The starting design was a helical minibinder of 86 residues, modelled with its third helix lying across the strands of the bacterial mRNA interferase HigB. All structures here were predicted, and every effect reflects a computed rating of the interface rather than a measurement.

The target sequence was MQIIARRTLKAFWDVHPDAETPLAVWFKRVEKADWSGPQDVKDMFGSADFVADDRVIFNIGGNKYRLIVRVSYPFKRVMIKFVGTHKEYDKINPETV

The starting binder was PSLAEKRTLRRLARQVRALTRKVKAAGEPDERSAREAVRKGERAFQLVDGHDFSDAAFLAVMDAGDALHKVLTAKGIAHVFKEVLQ

Predicted starting complex, target first:
């Protein structure tokens, strides 16, 4: 999958240094992946939550961080919509970020 | 964004414009989803053509492409998607 964009993750871990390793691991795994549908995502990330509009919510660094993406299966692309702390996540609507 | 990311977005936006034209040329009955997909495609291309390379512009291009793909699939002409994307 092509991920848009790594710079969004870097900006986040520049402020939250303990997020770098888990986000870099997530990025590398997804970059090498070839997802044809939501089941492929769930097979790779068992704790992933699926919401409307092909959005996927990942738990990063255990319970510390949330990552929300939108996936285009036809274009093989992952758009990063949100990365934040658990508390920041509680203030947003995952379906509209 | 990098020069490589800008080139990627421009290419995707041109592909979305081509898909938009194919949906318009397929020219069949009004589907709200087909009109929405065309509107998204035109808007997304205009953003990038106007030098918007933000993450929002990338999302708009992806959203448009996915909507156009769904319409082409529903019309039984999904092979057009492969022809445009190469």
């Amino acid at each position: 999958m092509q991920i848009i964009a790594r710079r969004t993750l870097k900006a986040f871990w520049d402020v939250h240094p303990d997020a770098e390793t888990p986000l870099a691991v997530w990025f590398k795994r997804v970059e090498k992946a070839d997802w044809s549908g939501p089941q492929d995502v769930k097979d790779m990330f068992g704790s992933a939550d699926f919401v409307a509009d092909d959005r996927v919510i990942f738990n990063i660094g255990g319970n510390k961080y949330r990552l929300i993406v939108r996936v285009s299966y036809p274009f093989k692309r992952v758009m990063i919509k949100f990365v934040g702390t658990h508390k920041e996540y509680d203030k947003i609507n995952p379906e509209t970020v | 964004p990098s020069l490589a990311e800008k080139r990627t977005l421009r290419r995707l936006a041109r592909q979305v414009r081509a898909l938009t034209r194919k949906v318009k040329a397929a020219g069949e009955p009004d589907e709200r989803s087909a009109r929405e997909a065309v509107r998204k495609g035109e808007r997304a291309f205009q953003l990038v053509d106007g030098h918007d390379f933000s993450d929002a512009a990338f999302l708009a291009v992806m959203d448009a492409g996915d909507a156009l793909h769904k319409v082409l699939t529903a019309k039984g002409i999904a092979h057009v998607f492969k022809e445009v994307l190469q």

From helix 3, binder Phe58, Leu59 and Met62 covered a patch that included target Ile4 and Met79, while binder Asp63 and Asp66 paired with target Arg70. On one side, binder Glu5 and Asp55 met target Arg7. On the other, binder His69, Phe81 and Leu85 gathered around the target loop carrying Pro74 and Phe75. Each variant made one change to the binder and was compared with the working design, meaning the best so far.

The first change, p.Arg11Gly, removed a helix 1 arginine that sat near another positive charge, target Arg77. The score was essentially unchanged, and Arg11 stayed. Gly11 made no consistent contact with HigB. Perhaps the repulsion was mild, or relieving it was offset by glycine's poor fit in a helix.

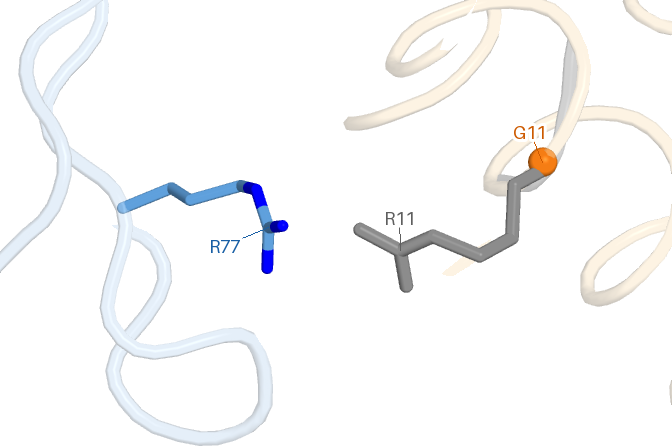
The p.Arg11Gly site near target Arg77, with the old side chain in gray, the new residue in orange and the target in blue. The close-ups each come from a single predicted structure, whose polar contacts are dashed; the description keeps to bonds found in a majority of the models.

In helix 4, p.Leu85Ile altered a leucine resting against target Phe75. This variant was predicted to bind worse, and it could not be placed reliably on the target. Isoleucine is just as hydrophobic but branches closer to the backbone, so its shape may have suited the ring or the helix less well.

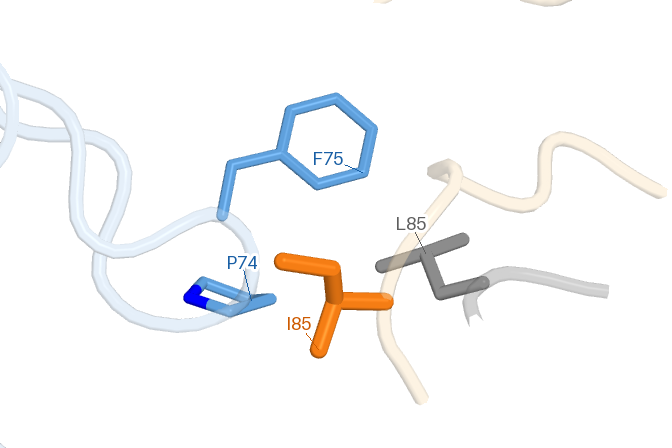
The p.Leu85Ile change beside target Pro74 and Phe75.

Next, p.Met62Gln replaced the helix 3 methionine lying against target Ser72, Arg77 and Met79. The result was inferior by the score, with no dependable binding arrangement. Glutamine has a similar reach, but its amide would probably be costly to bury here without hydrogen-bond partners.

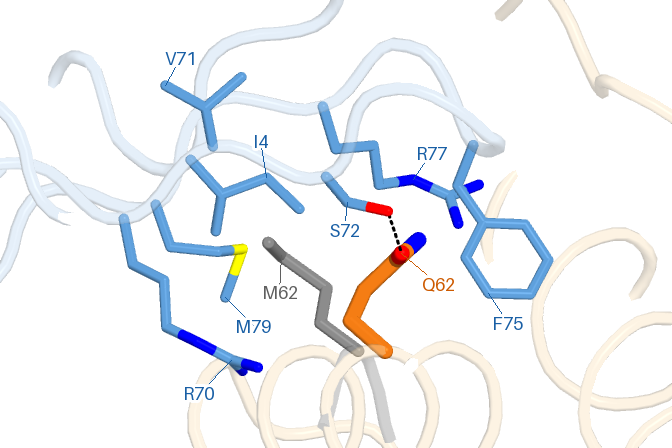
The p.Met62Gln change among target residues including Ser72, Arg77 and Met79.

With p.Glu5Ala, helix 1 gave up the glutamate that formed a salt bridge to target Arg7. Predicted binding was worse, and the binder's placement became uncertain. Alanine suits a helix well, which pointed to the missing charge pair as the likely cause.

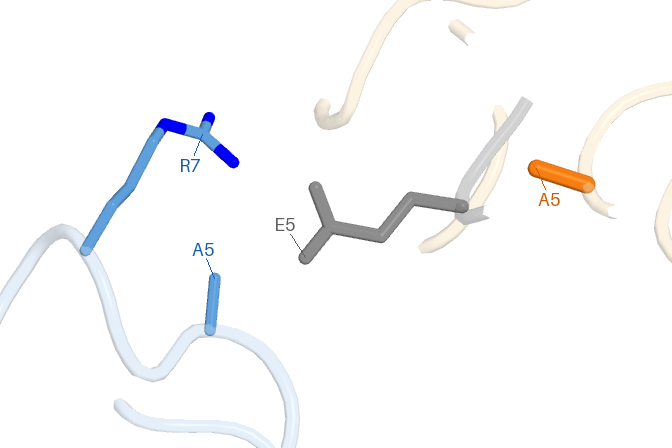
The p.Glu5Ala change near target Ala5 and Arg7.

The change p.Gly65Asp added a charged side chain where helix 3 only grazed target Phe75. It proved inferior by the score. No trustworthy complex emerged, but a glycine so near an aromatic ring may have left little room for anything larger.

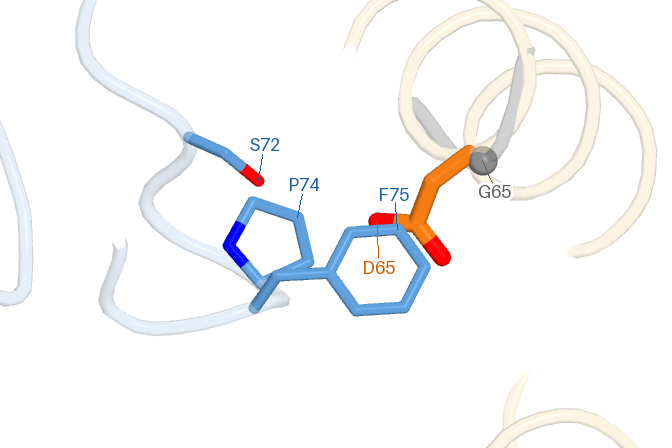
The p.Gly65Asp variant overlaid on the working design's pose, with target Ser72, Pro74 and Phe75.

In p.Asp55Arg, the charge was reversed on the helix 3 aspartate paired with target Arg7. The variant was predicted to bind worse and had no well-defined position on HigB. Presumably an attraction had become a repulsion, although the extra bulk could also have mattered.

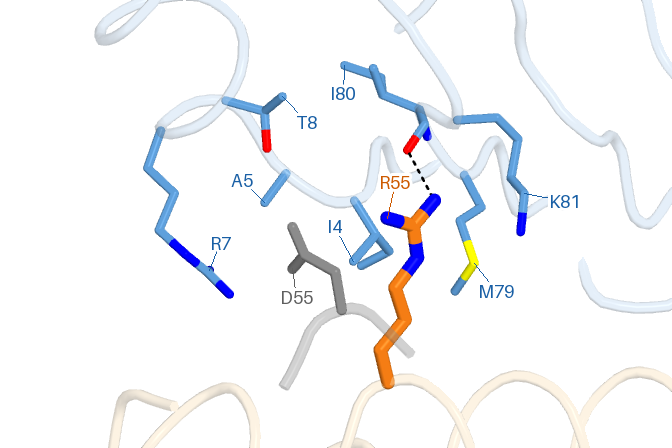
The p.Asp55Arg change with nearby target residues, including Arg7, Met79 and Lys81.

Back in helix 1, p.Glu5Trp put a large aromatic side chain in place of the other acidic partner of target Arg7. By the score it was inferior, and its contacts could not be assigned with confidence. Tryptophan can stack against arginine, but that apparently did not substitute for the salt bridge.

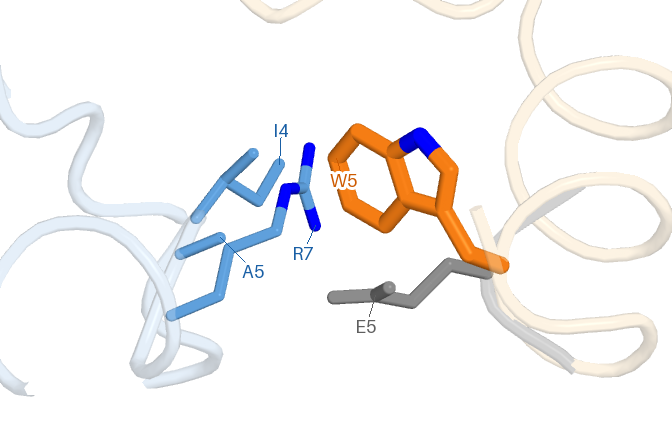
The p.Glu5Trp variant superimposed on the working design's pose, near target Ile4, Ala5 and Arg7.

The change p.Asp66Ala trimmed a residue with mixed surroundings. The aspartate paired with target Arg70 and both touched and hydrogen-bonded to target Ser72, but it also lay near the negative charge of target Asp54. The alanine variant was predicted to bind worse. Its docking was unresolved, and the favorable polar contacts had probably outweighed the repulsion.

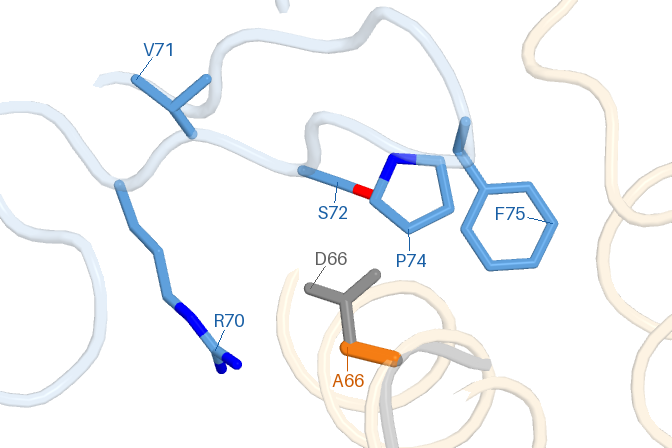
The p.Asp66Ala variant laid over the working design's pose, with target residues including Arg70 and Ser72.

Then p.Glu5Arg placed a positive charge where the binder's glutamate had paired with target Arg7. This was inferior by the score and gave no reliable placement. Small, aromatic and basic replacements had now all fallen short, suggesting that the acid itself mattered in this pose. The starting sequence remained the working design.

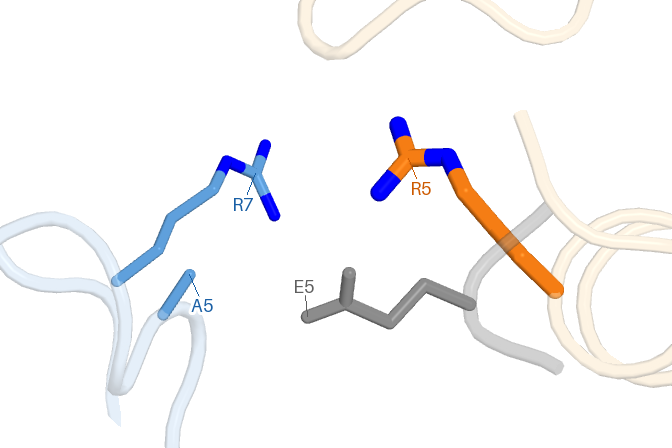
The p.Glu5Arg change beside target Ala5 and Arg7.

In helix 3, p.Asp63Val exchanged an aspartate that formed a salt bridge with target Arg70 for a small hydrophobic residue. The variant was predicted to bind better and became the working design. Val63 only brushed that arginine, while binder Leu12 gained a contact with target Phe75. The bridge may have been dispensable because binder Asp66 could serve the same arginine, though the contacts did not fully explain the gain.

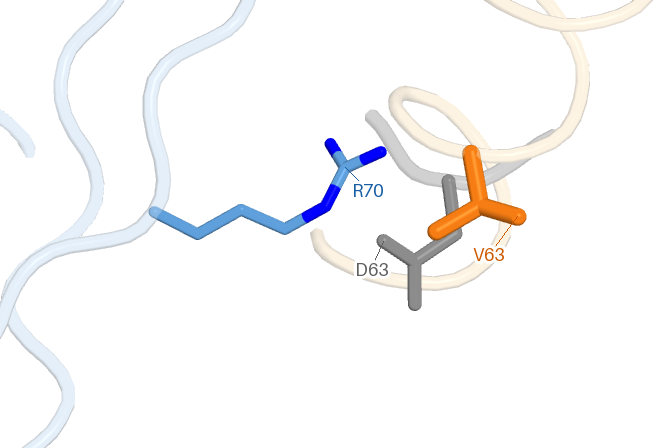
The p.Asp63Val change next to target Arg70.

On that background, p.Gly65Ala added a single methyl group to the glycine that skimmed target Phe75. Predicted binding was far worse, and no convincing pose was found. Alanine normally stabilizes a helix relative to glycine, so this result and the earlier aspartate together suggested a lack of space.

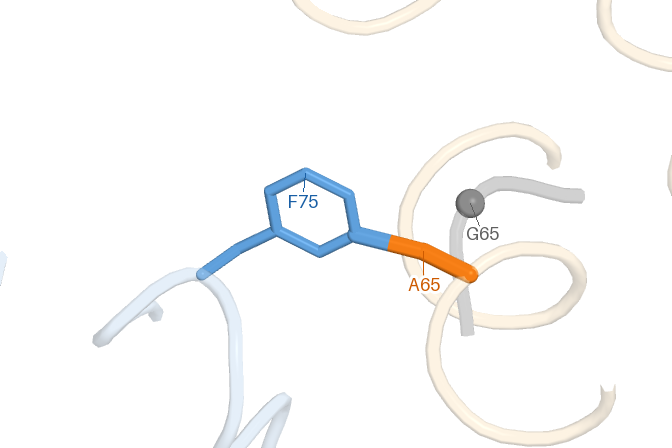
The p.Gly65Ala change beside target Phe75.

The change p.Met62Phe introduced an aromatic ring at the central methionine, which in the working design touched target Phe75 and Arg77. It was far superior by the score and was carried forward with Val63. The binder shifted, and Phe62 lay against target Arg70, Val71, Ser72, Arg77 and Met79. In helix 2, binder Glu42 gained a salt bridge to target Arg77, and binder Phe45 met target Phe75 and Arg77. In helix 1, binder Leu12 let go of those two residues, and binder Arg11 moved away from target Arg77. A broad, nonpolar ring probably covered the strands better than methionine or polar glutamine, with the new helix 2 contacts adding to the benefit.

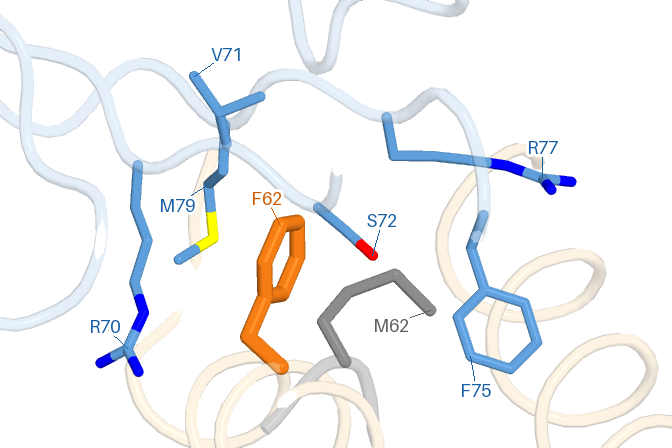
The p.Met62Phe change among target Arg70, Val71, Ser72, Phe75, Arg77 and Met79.

In the shifted pose, binder Gly65 still lightly touched target Phe75, and p.Gly65Ala was tried in this setting. The variant was far inferior by the score and could not be docked with any certainty. The apparent need for a close approach at this spot seemed to have survived the rearrangement.

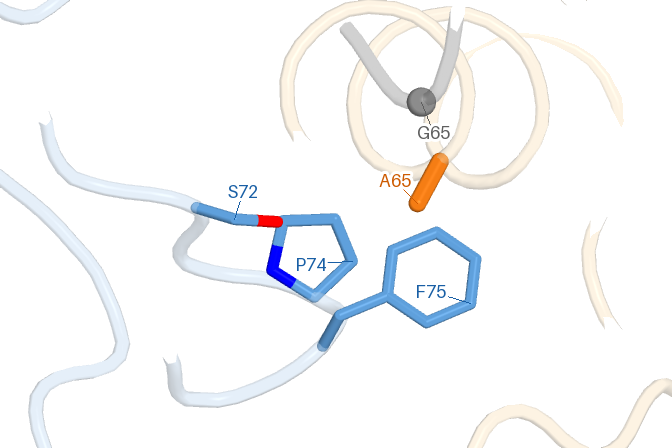
The p.Gly65Ala variant overlaid on the working design's pose, with target Ser72, Pro74 and Phe75.

One helical turn from binder Phe62, p.Phe58Ile replaced a ring that contacted target Ile4 and Met79 with a smaller, branched side chain. This variant was predicted to bind far better and took over as the working design. Ile58 kept both partners, while binder Asp55 gained contact with target Met79 and binder Phe62 reached target Val78. Less bulk at position 58 may have let the helix settle more closely onto the strands.

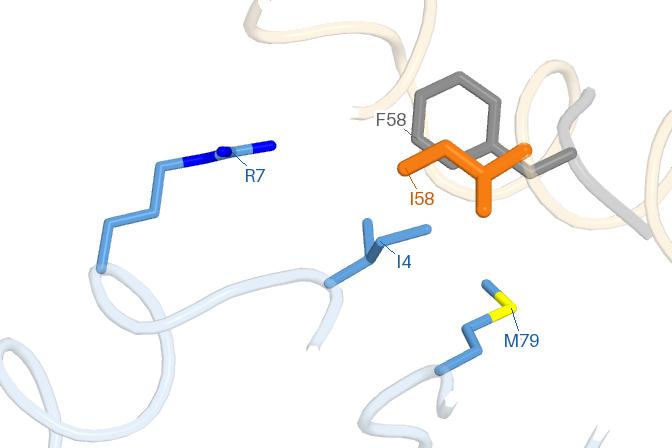
The p.Phe58Ile change with target Ile4, Arg7 and Met79.

Next door, p.Leu59Lys put a charge on the position where leucine leaned against target Arg70 and Met79. The prediction was for far worse binding, with the binder's position left uncertain. Lysine likely disrupted the hydrophobic packing while bringing a positive charge into an already basic area.

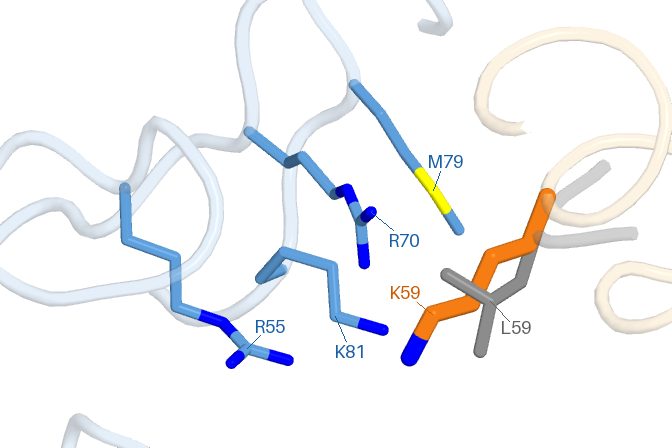
The p.Leu59Lys variant superimposed on the working design's pose, with target Arg55, Arg70, Met79 and Lys81.

In the loop before helix 3, p.Asp52Tyr replaced an aspartate that now lay against target Arg7 and formed a salt bridge with it. The two designs were comparable by the score, so Asp52 was retained. Tyr52 still touched the arginine without the charge pair, and binder Val48 lost its contact with target Ile4. Packing by the ring may have roughly repaid those losses.

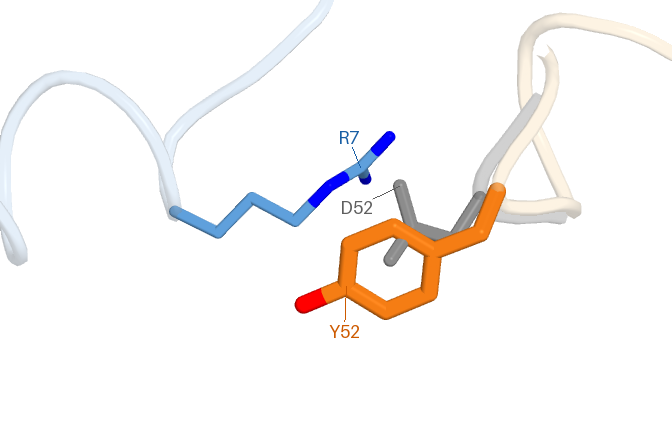
The p.Asp52Tyr change beside target Arg7.

The best design overall combined p.Phe58Ile, p.Met62Phe and p.Asp63Val. It was far superior to the start by the score, and its interface was predicted with confidence.

Its sequence was PSLAEKRTLRRLARQVRALTRKVKAAGEPDERSAREAVRKGERAFQLVDGHDFSDAAILAVFVAGDALHKVLTAKGIAHVFKEVLQ

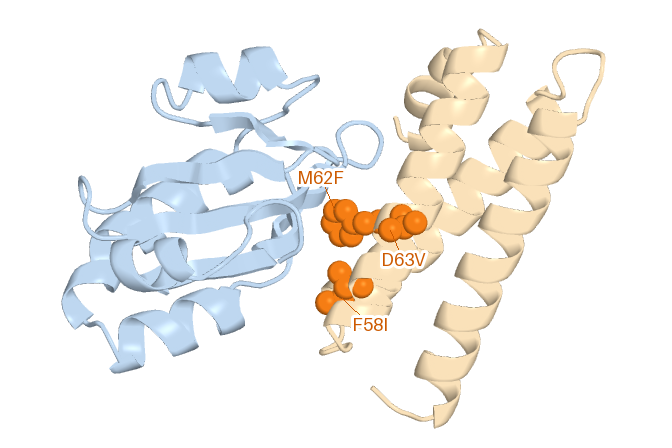
The final complex, with HigB in pale blue, the binder in pale orange and the side chains that differ from the start as orange spheres.

Taken together, the predictions favored a well-fitted hydrophobic face on helix 3, laid over the target strands around Ile4 and Met79. On the binder, that meant an aromatic ring at 62, the smaller isoleucine at 58 and leucine at 59, with valine preferred to aspartate at 63. The target's Pro74 and Phe75 loop was held by binder Phe45, His69, Phe81 and Leu85, and glycine was favored beside it at binder position 65.

Around that core, the favored design set acids against target arginines, with binder Glu42 and Asp49 at Arg77 and binder Asp52 at Arg7, although tyrosine served about as well at 52. Binder Glu5, Asp55 and Asp66 mattered in the starting pose, but their salt bridges were absent from the final interface and they were not retested there. The predictions argued against a polar amide at binder position 62, a positive charge at 5, 55 or 59, isoleucine at 85, and even a methyl group at 65.